# Interface substitutions in an antibody Fv against a DUF771 protein

The site on the DUF771 domain-containing protein from Lacticaseibacillus posed a problem of mixed chemistry. Its largely helical surface set arginines, acidic residues and amides beside prolines and aromatic rings, so a binder had to cover nonpolar patches while satisfying the polar groups between them.

Target sequence: MPPTLDLMPLIQEAIKTAVDRAVADQIKHEPDYRRWWSTKEVQERYGITPTWLSEHIINQPRFQRQLDGFAFNYHGQMGWRFEPLAFSEFMRKEFRNIGKEAER

Starting Fv: VH: QVQLVQSGAEVKKPGASVKVSCKASGYTFTDYAMHWVRQAPGQGLEWMGYINPLGGTTNYHQNFKDRVTMTRDTSISTAYMELSRLRSDDTAVYYCARNFFYGSGGDRTPPWGQGTTVTVSS VL: DIVMSQSPSSLSASVGDRVTITCKSSQSLLSSSDGSNKLAWYQQKPGKSPKLLIYWADERESGVPDRFSGSGSGTDFTLTISSLQPEDFATYYCQQNYNNYTFGQGTKLEIK

Here is the predicted structure of the unmutated complex.
Amino acid sequence: MPPTLDLMPLIQEAIKTAVDRAVADQIKHEPDYRRWWSTKEVQERYGITPTWLSEHIINQPRFQRQLDGFAFNYHGQMGWRFEPLAFSEFMRKEFRNIGKEAER
Amino acid sequence: QVQLVQSGAEVKKPGASVKVSCKASGYTFTDYAMHWVRQAPGQGLEWMGYINPLGGTTNYHQNFKDRVTMTRDTSISTAYMELSRLRSDDTAVYYCARNFFYGSGGDRTPPWGQGTTVTVSS
Amino acid sequence: DIVMSQSPSSLSASVGDRVTITCKSSQSLLSSSDGSNKLAWYQQKPGKSPKLLIYWADERESGVPDRFSGSGSGTDFTLTISSLQPEDFATYYCQQNYNNYTFGQGTKLEIK
């Protein structure tokens, strides 16, 4: 029986390598939900300015009880810190309505 | 130590303007909105408006909107309230008060300035 | 604008009395965003700046004695002093901070 070249194992290994690399790259770019976020990290994640964050979220009384659970002002160079899971859930609930009000 | 220190007493004639200053210390001035509240002799507290010092955005009570201007100078951590076309019923103590944010990330007690007496008399 | 109405305008009471002050708003102060009522109570003594007692209708500020309590929801709110002390004779204000920061007209509490 003459030997035949079977490329399927090589193709499958190449696909697996590409998928593993793409998954690793995606994990590397995911936000770190294990530590609290700075205001800069929040601004970058949501594409908002420092003024927008201050005017529409931090200084808004209607959010203060929620923010009390996941936002802390250390003052000085540390400034504000946000617990990432709670903040993400807050933004999922509220961001559309905040955006509509801010555009007026 | 968080402090709000206001400018001294003013005596004005009707039709003039007054500008009261409020210098903040002990916190990051731009983190919190600054409110202005007045109290006429023997009367209650009357909210006039606020300024957000980060962007300079203002929100005025309708009773003052055509006569009040709130500004700030972030380089010296100072907020200002100017009231124009003064009348005798503008005689009051004028307070600045920092916005309240209580909780794990906020200050425990929102500071008030000591008050500035403005007397308007003919 | 939200109008805040306090009752009574003045009140005479003795040390040890239980006193109740009410505050009504022209519209609901309950935030659907966080489930809290945006109502505060302030105490003011002559010649002094106001002092925060209660926030979110029923949360006592740090350092405020347990005899002060707040209650209510929506449009109707109550400040209660369970056993009046000599230092409690002052004027009390409710304040809404739902969309701006307007005050009630005040309740003057005097010694009988």

All structures and effects on binding were computed with a model rather than measured. Numbering is sequential along each chain. Antibody residues are marked HC (heavy chain) or LC (light chain), and unmarked residues belong to the target. Each mutant was made from and compared with the working design, the best variant up to that point.

## LC Y101T

In the starting design, LC Tyr101 of CDR-L3 rested against Pro61. With threonine in its place, predicted binding was far weaker, and the tyrosine was kept. The mutant could not be placed reliably on the target. A short, branched side chain probably could not replace the broad face that an aromatic ring offers a proline.

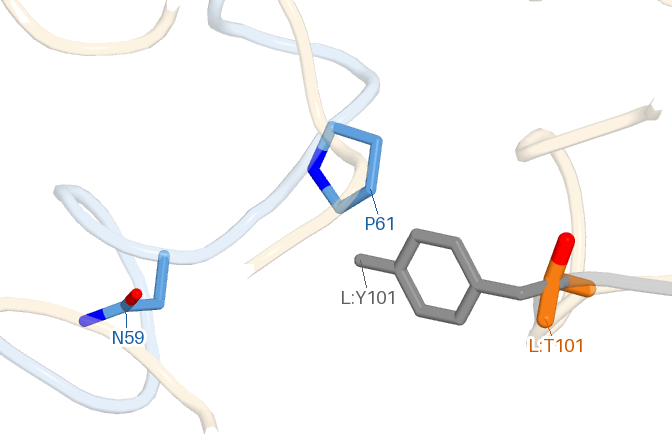
LC Y101T laid onto the earlier design's pose, with the old side chain in gray, the new one in orange, and target Asn59 and Pro61 in blue. Only one of the repeated predictions is pictured each time, with dashes for its possible hydrogen bonds; a bond that most other predictions lack is treated as absent in the text.

## LC K38Y

LC Lys38 in CDR-L1, which lay against Pro61 and Arg62 and hydrogen-bonded to the Pro61 backbone, was changed to tyrosine. Predicted affinity rose sharply, and this mutant became the working design.

The tyrosine retained the packing and bonded to the backbones of Arg62 and Arg65. Nearby, LC Ser33 exchanged its contacts with Phe63 and Gln66 for a hydrogen bond to Glu94. A neutral ring may have suited this arginine-rich stretch better than a flexible, positively charged chain.

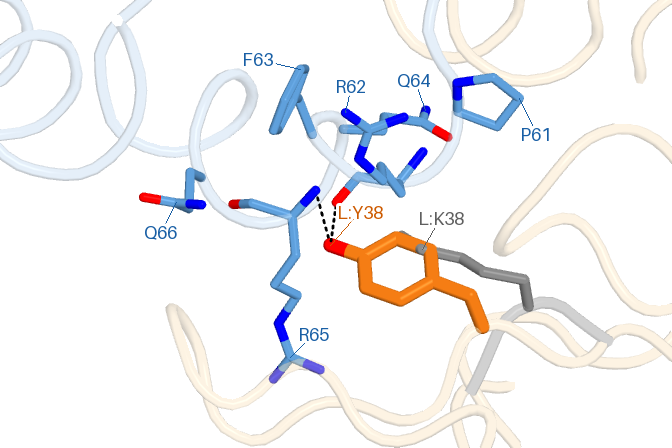
LC K38Y beside the target segment from Pro61 to Gln66.

## HC G55Y

Tyrosine was substituted for HC Gly55, a CDR-H2 residue that only grazed Thr51. The mutant was predicted to bind much worse and was set aside. No dependable pose emerged, but the loop may have needed either the small size of glycine or its unusual backbone freedom.

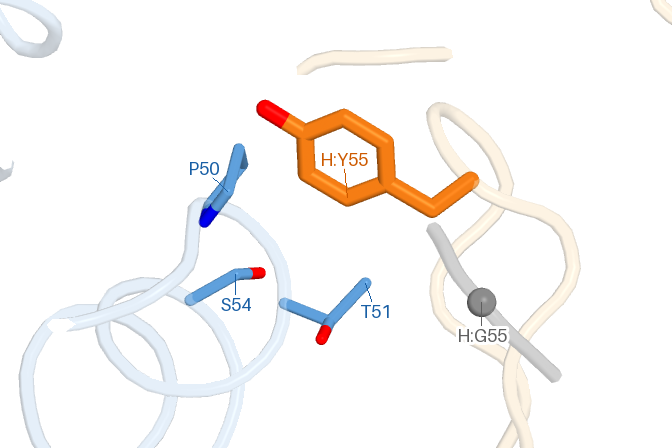
HC G55Y with target Pro50, Thr51 and Ser54.

## HC L54F

HC Leu54, also in CDR-H2, sat against Pro50 and Thr51. When it became phenylalanine, predicted affinity fell steeply, so leucine stayed. The mutant's position on the target was uncertain, leaving no trustworthy contacts to explain the loss.

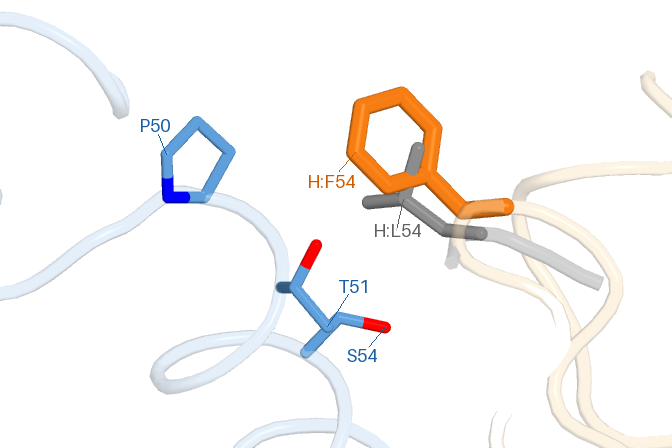
HC L54F laid onto the earlier design's pose, near target Pro50, Thr51 and Ser54.

## HC Y32S and LC Y98E

This mutant replaced HC Tyr32 in CDR-H1, which hydrogen-bonded to Asn73, with serine, and LC Tyr98 in CDR-L3, which brushed Arg62, with glutamate. Predicted binding was weaker, and neither substitution was retained.

The serine lost the Asn73 bond and only skimmed Asn59, while the glutamate formed no salt bridge with Arg62. Elsewhere, HC Arg108 gained one with Asp68. The missing hydrogen bond may have mattered, but the effects of the substitutions could not be separated.

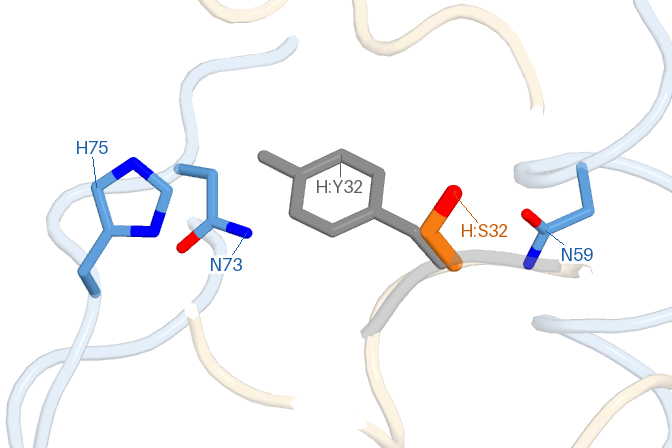
HC Y32S with target Asn59, Asn73 and His75.

## LC S31Y

LC Ser31 in CDR-L1 had no persistent target contact in the working design. The tyrosine mutant was predicted to bind better and was carried forward. Its ring lay against Arg62, Phe63 and Glu94, and it hydrogen-bonded to Glu94, although LC Asp34 lost its packing against Arg65. The longer side chain apparently spanned a gap that serine could not.

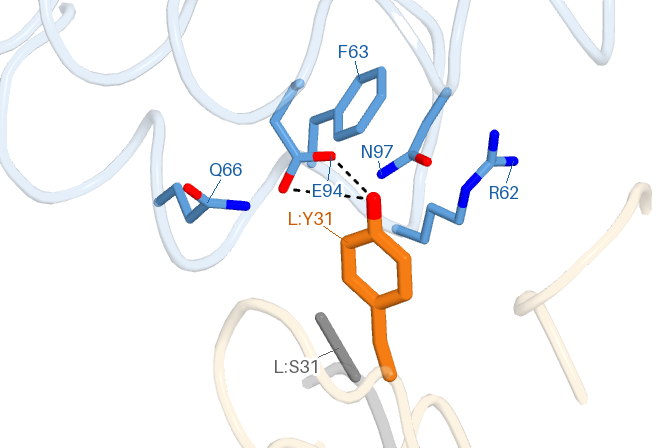
LC S31Y among target Arg62, Phe63, Gln66, Glu94 and Asn97.

## HC Y102G and LC N97V

HC Tyr102 in CDR-H3, in marginal contact with Gln64 and Asp68, became glycine, while LC Asn97 in CDR-L3, which lay against Pro61, became valine. Predicted affinity rose, and both substitutions entered the working design.

The glycine backbone hydrogen-bonded to Gln64, whereas the valine only grazed Pro61 and Arg62. HC Asp31 gained packing and a hydrogen bond with Trp80, HC Phe100 traded its backbone bond to Gln64 for packing, and HC Ser104 lost a backbone bond to Asp68. Removing a poorly engaged ring may have let CDR-H3 settle differently, though neither substitution was tested alone.

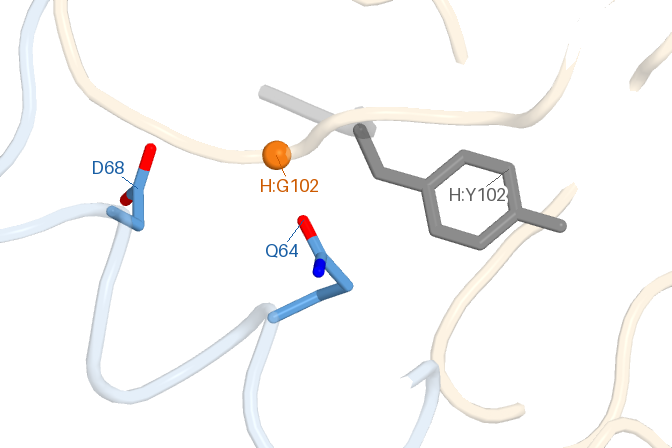
HC Y102G with target Gln64 and Asp68.

## HC L54Y

HC Leu54, still resting on Pro50 and Thr51, was changed to tyrosine. Predicted binding was essentially unchanged, and leucine was retained. The tyrosine preserved this packing and also reached Ser54. Ring size alone therefore could not explain the phenylalanine result; the hydroxyl may have made a ring acceptable at this partly polar patch.

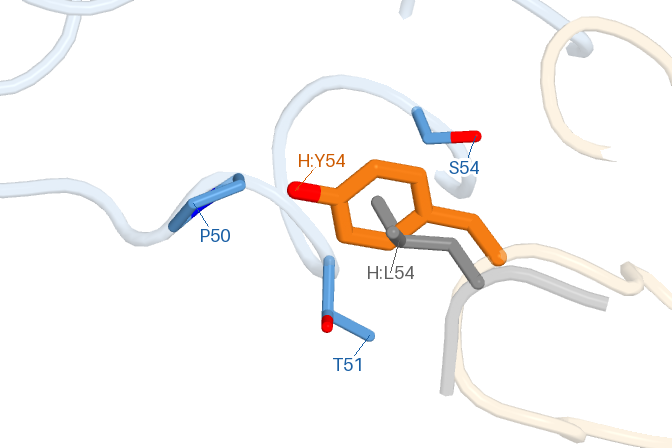
HC L54Y with target Pro50, Thr51 and Ser54.

## LC Y38E

Glutamate replaced LC Tyr38, which covered Pro61 and Arg62 and bonded to the Arg62 and Arg65 backbones. The mutant was predicted to bind far worse and was dropped.

Only the packing against Arg62 survived at this position. LC Asp58 gained a salt bridge with Arg65, but HC Asp31 lost hold of Trp80. Since tyrosine outperformed both lysine and glutamate, ring packing and backbone hydrogen bonds seemed more valuable here than either charge.

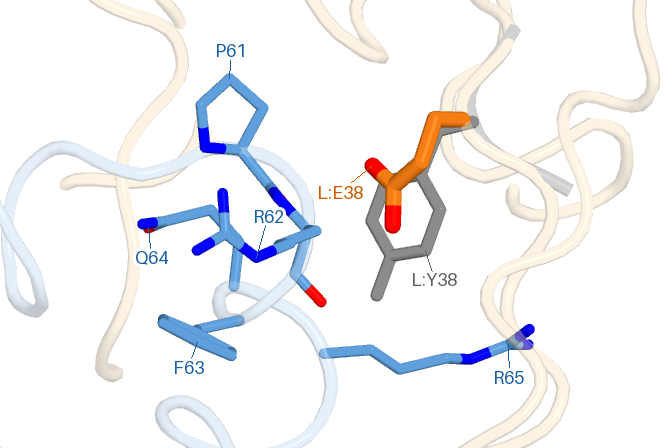
LC Y38E beside the target segment from Pro61 to Arg65.

## HC Y27S

HC Tyr27 in CDR-H1, which made no consistent contact with the target, was changed to serine. Predicted affinity fell markedly, and the tyrosine stayed. The serine brushed His75 in a shifted pose, in which HC Asp31 left Trp80 and HC Ala33 no longer packed against Asn59. The ring probably supported the loop from within the antibody.

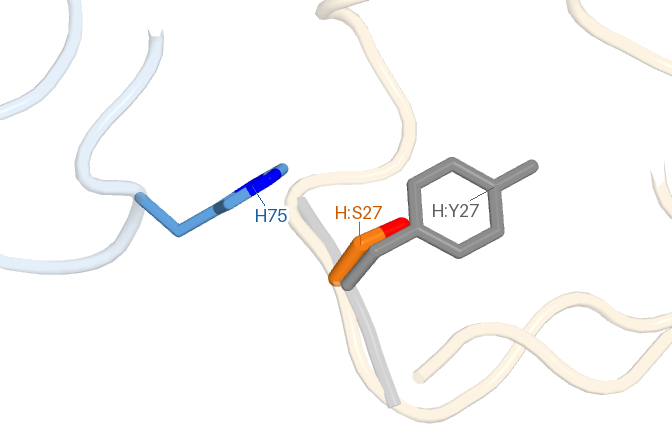
HC Y27S near target His75, with the old binder laid onto the new pose.

## LC S33N

LC Ser33 in CDR-L1 hydrogen-bonded to Glu94. Asparagine left predicted affinity about level and was not adopted. Although the pose shifted, the new residue kept the bond and added packing against Glu94, suggesting that either small polar side chain could serve.

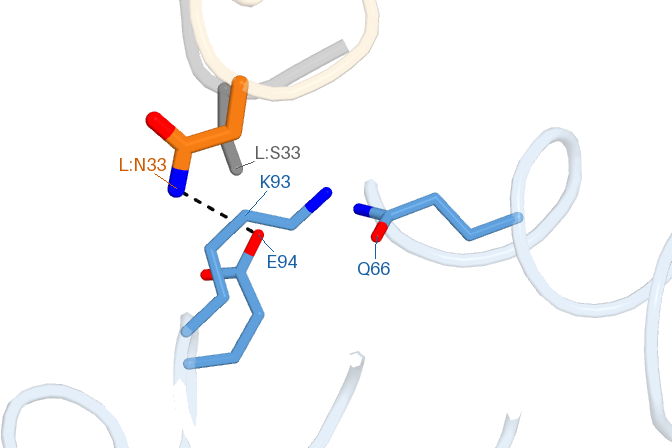
LC S33N with target Gln66, Lys93 and Glu94.

## HC Y27E and LC D34T

Glutamate replaced HC Tyr27, which had no stable target partner, and threonine replaced LC Asp34, which leaned on Gln66 from CDR-L1. Predicted binding was much weaker, so the working design stood.

The threonine still met Gln66, and the glutamate just reached Gly76. HC Asp31 lost its contacts with Trp80, as did HC Phe100 with Gln64. The resemblance to HC Y27S suggested a disturbed CDR-H1, although a contribution from LC D34T could not be excluded.

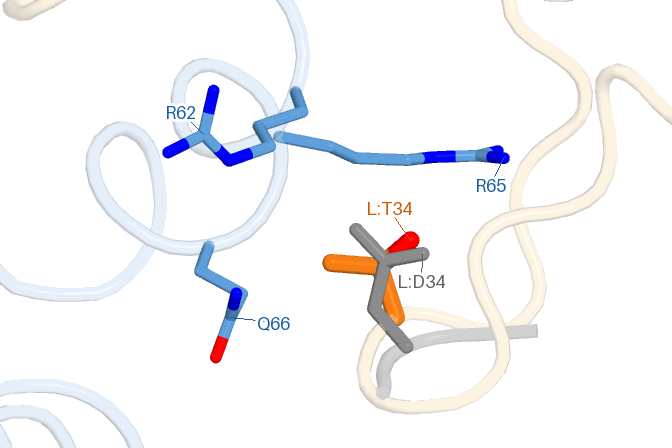
LC D34T with target Arg62, Arg65 and Gln66.

## LC S33G and LC S36Y

In CDR-L1, LC Ser33, bonded to Glu94, became glycine, and LC Ser36, which both packed against and bonded to Arg65, became tyrosine. Predicted affinity fell substantially, and the pair was discarded.

The tyrosine maintained the Arg65 contacts, but the glycine lost the Glu94 bond. Hydrogen bonds from LC Tyr98 to Arg62 and from HC Asp31 to Trp80 also disappeared. Added flexibility, added bulk or both may have unsettled the loop.

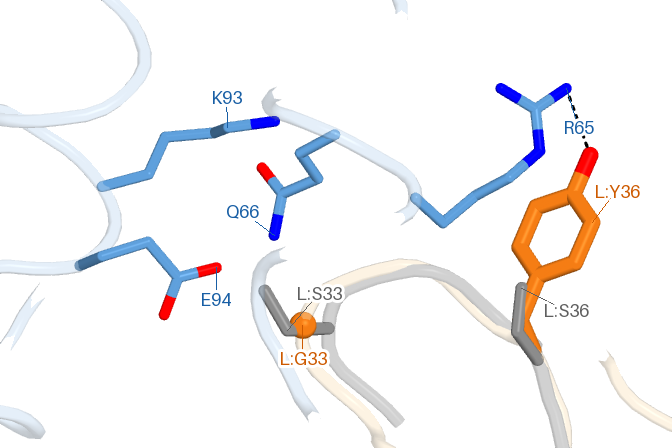
LC S33G and LC S36Y with target Arg65, Gln66, Lys93 and Glu94.

## HC D107R

HC Asp107 in CDR-H3 hydrogen-bonded to His75. With its charge reversed by arginine, the Fv was predicted to bind far worse, and aspartate was kept. The arginine formed a salt bridge with Asp68 instead, while HC Asp31 lost Trp80 and HC Asn99 lost its bond to the Asn59 backbone. The new ion pair apparently could not repay these losses.

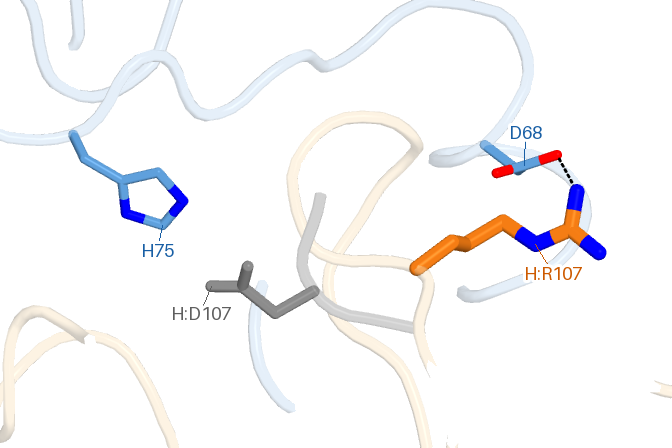
HC D107R with target Asp68 and His75.

## HC T28H

Histidine was substituted for HC Thr28, a CDR-H1 residue in light contact with His75 and Gly76. Predicted binding became far weaker, and the mutant was not pursued. The histidine found no lasting partner, and the pose shifted, breaking CDR-H1 hydrogen bonds to Asn59, Asn73 and Trp80. The bulkier ring may have displaced the loop.

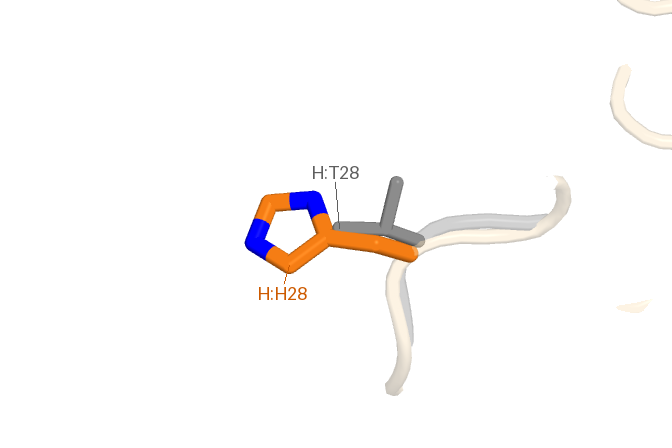
HC T28H with the old binder laid onto the new pose and no target residue close enough to be drawn.

## HC Y50N

HC Tyr50 in CDR-H2, which lay against Glu55 and hydrogen-bonded to it, was shortened to asparagine. A large fall in predicted affinity followed, and the tyrosine remained. The Fv adopted a different pose, with the asparagine bonded to the Gly47 backbone. The shorter amide probably could not reach Glu55 from the original position.

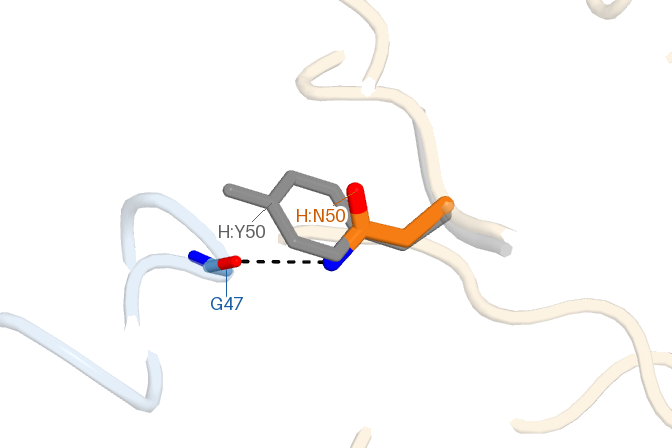
HC Y50N near target Gly47, with the old binder laid onto the new pose.

## LC W56Q

LC Trp56 in CDR-L2 spread across Gln64, Arg65 and Asp68. The glutamine mutant was predicted to bind much worse and was rejected. Its bound arrangement could not be modelled with confidence. Glutamine presumably lacked the flat surface that the indole had offered these polar side chains.

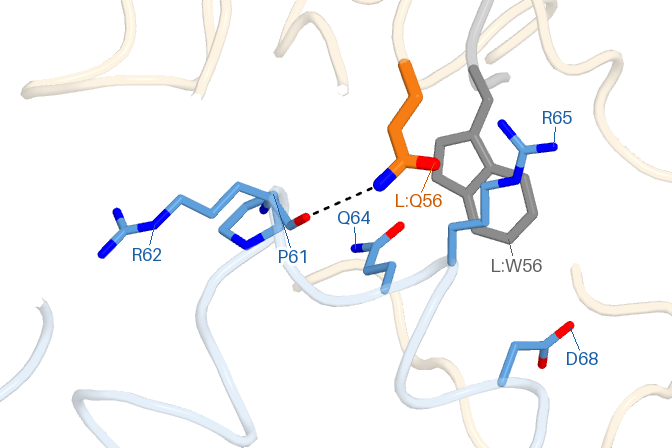
LC W56Q with target Pro61, Arg62, Gln64, Arg65 and Asp68.

## The final design and the target's preferences

The best design overall carried LC K38Y, LC S31Y, HC Y102G and LC N97V. Its predicted binding was far stronger than that of the starting Fv, and its interface was modelled with confidence.

Final Fv: VH: QVQLVQSGAEVKKPGASVKVSCKASGYTFTDYAMHWVRQAPGQGLEWMGYINPLGGTTNYHQNFKDRVTMTRDTSISTAYMELSRLRSDDTAVYYCARNFFGGSGGDRTPPWGQGTTVTVSS VL: DIVMSQSPSSLSASVGDRVTITCKSSQSLLYSSDGSNYLAWYQQKPGKSPKLLIYWADERESGVPDRFSGSGSGTDFTLTISSLQPEDFATYYCQQVYNNYTFGQGTKLEIK

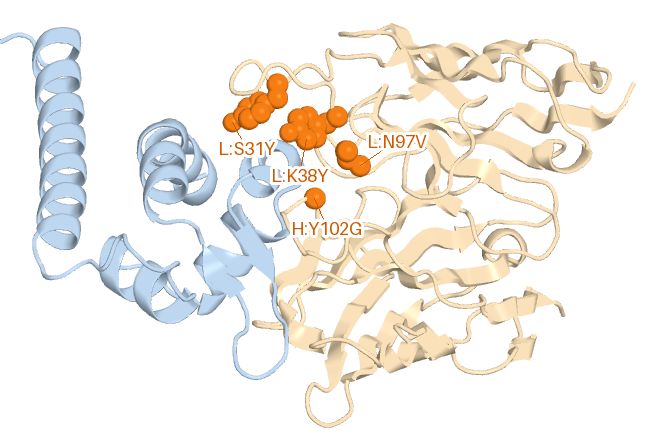
The final complex, with the target in pale blue, the binder in pale orange and the side chains that differ from the start as orange spheres.

Along the helical stretch from Pro61 to Asp68, the predictions favored aromatic side chains: LC Tyr31 and LC Tyr38 for combined packing and hydrogen bonding, and LC Trp56 and LC Tyr101 for broad contact. They also favored HC Gly102 and LC Val97 as a pair.

Elsewhere, they favored matched polar partners, with HC Tyr50 at Glu55, HC Asp107 at His75, and serine or asparagine at LC position 33 facing Glu94. Leucine or tyrosine suited HC position 54. CDR-H1 engaged Asn59, Asn73 and Trp80 through HC Asp31, HC Tyr32 and HC Ala33, apparently supported by HC Tyr27 and HC Thr28.

The predictions argued against shrinking the engaged aromatic residues, placing a charge at LC position 38, reversing the charge of HC Asp107, or using phenylalanine at HC position 54. They also favored keeping HC Tyr27, HC Thr28 and HC Gly55, which were costly to replace despite having little or no contact with the target.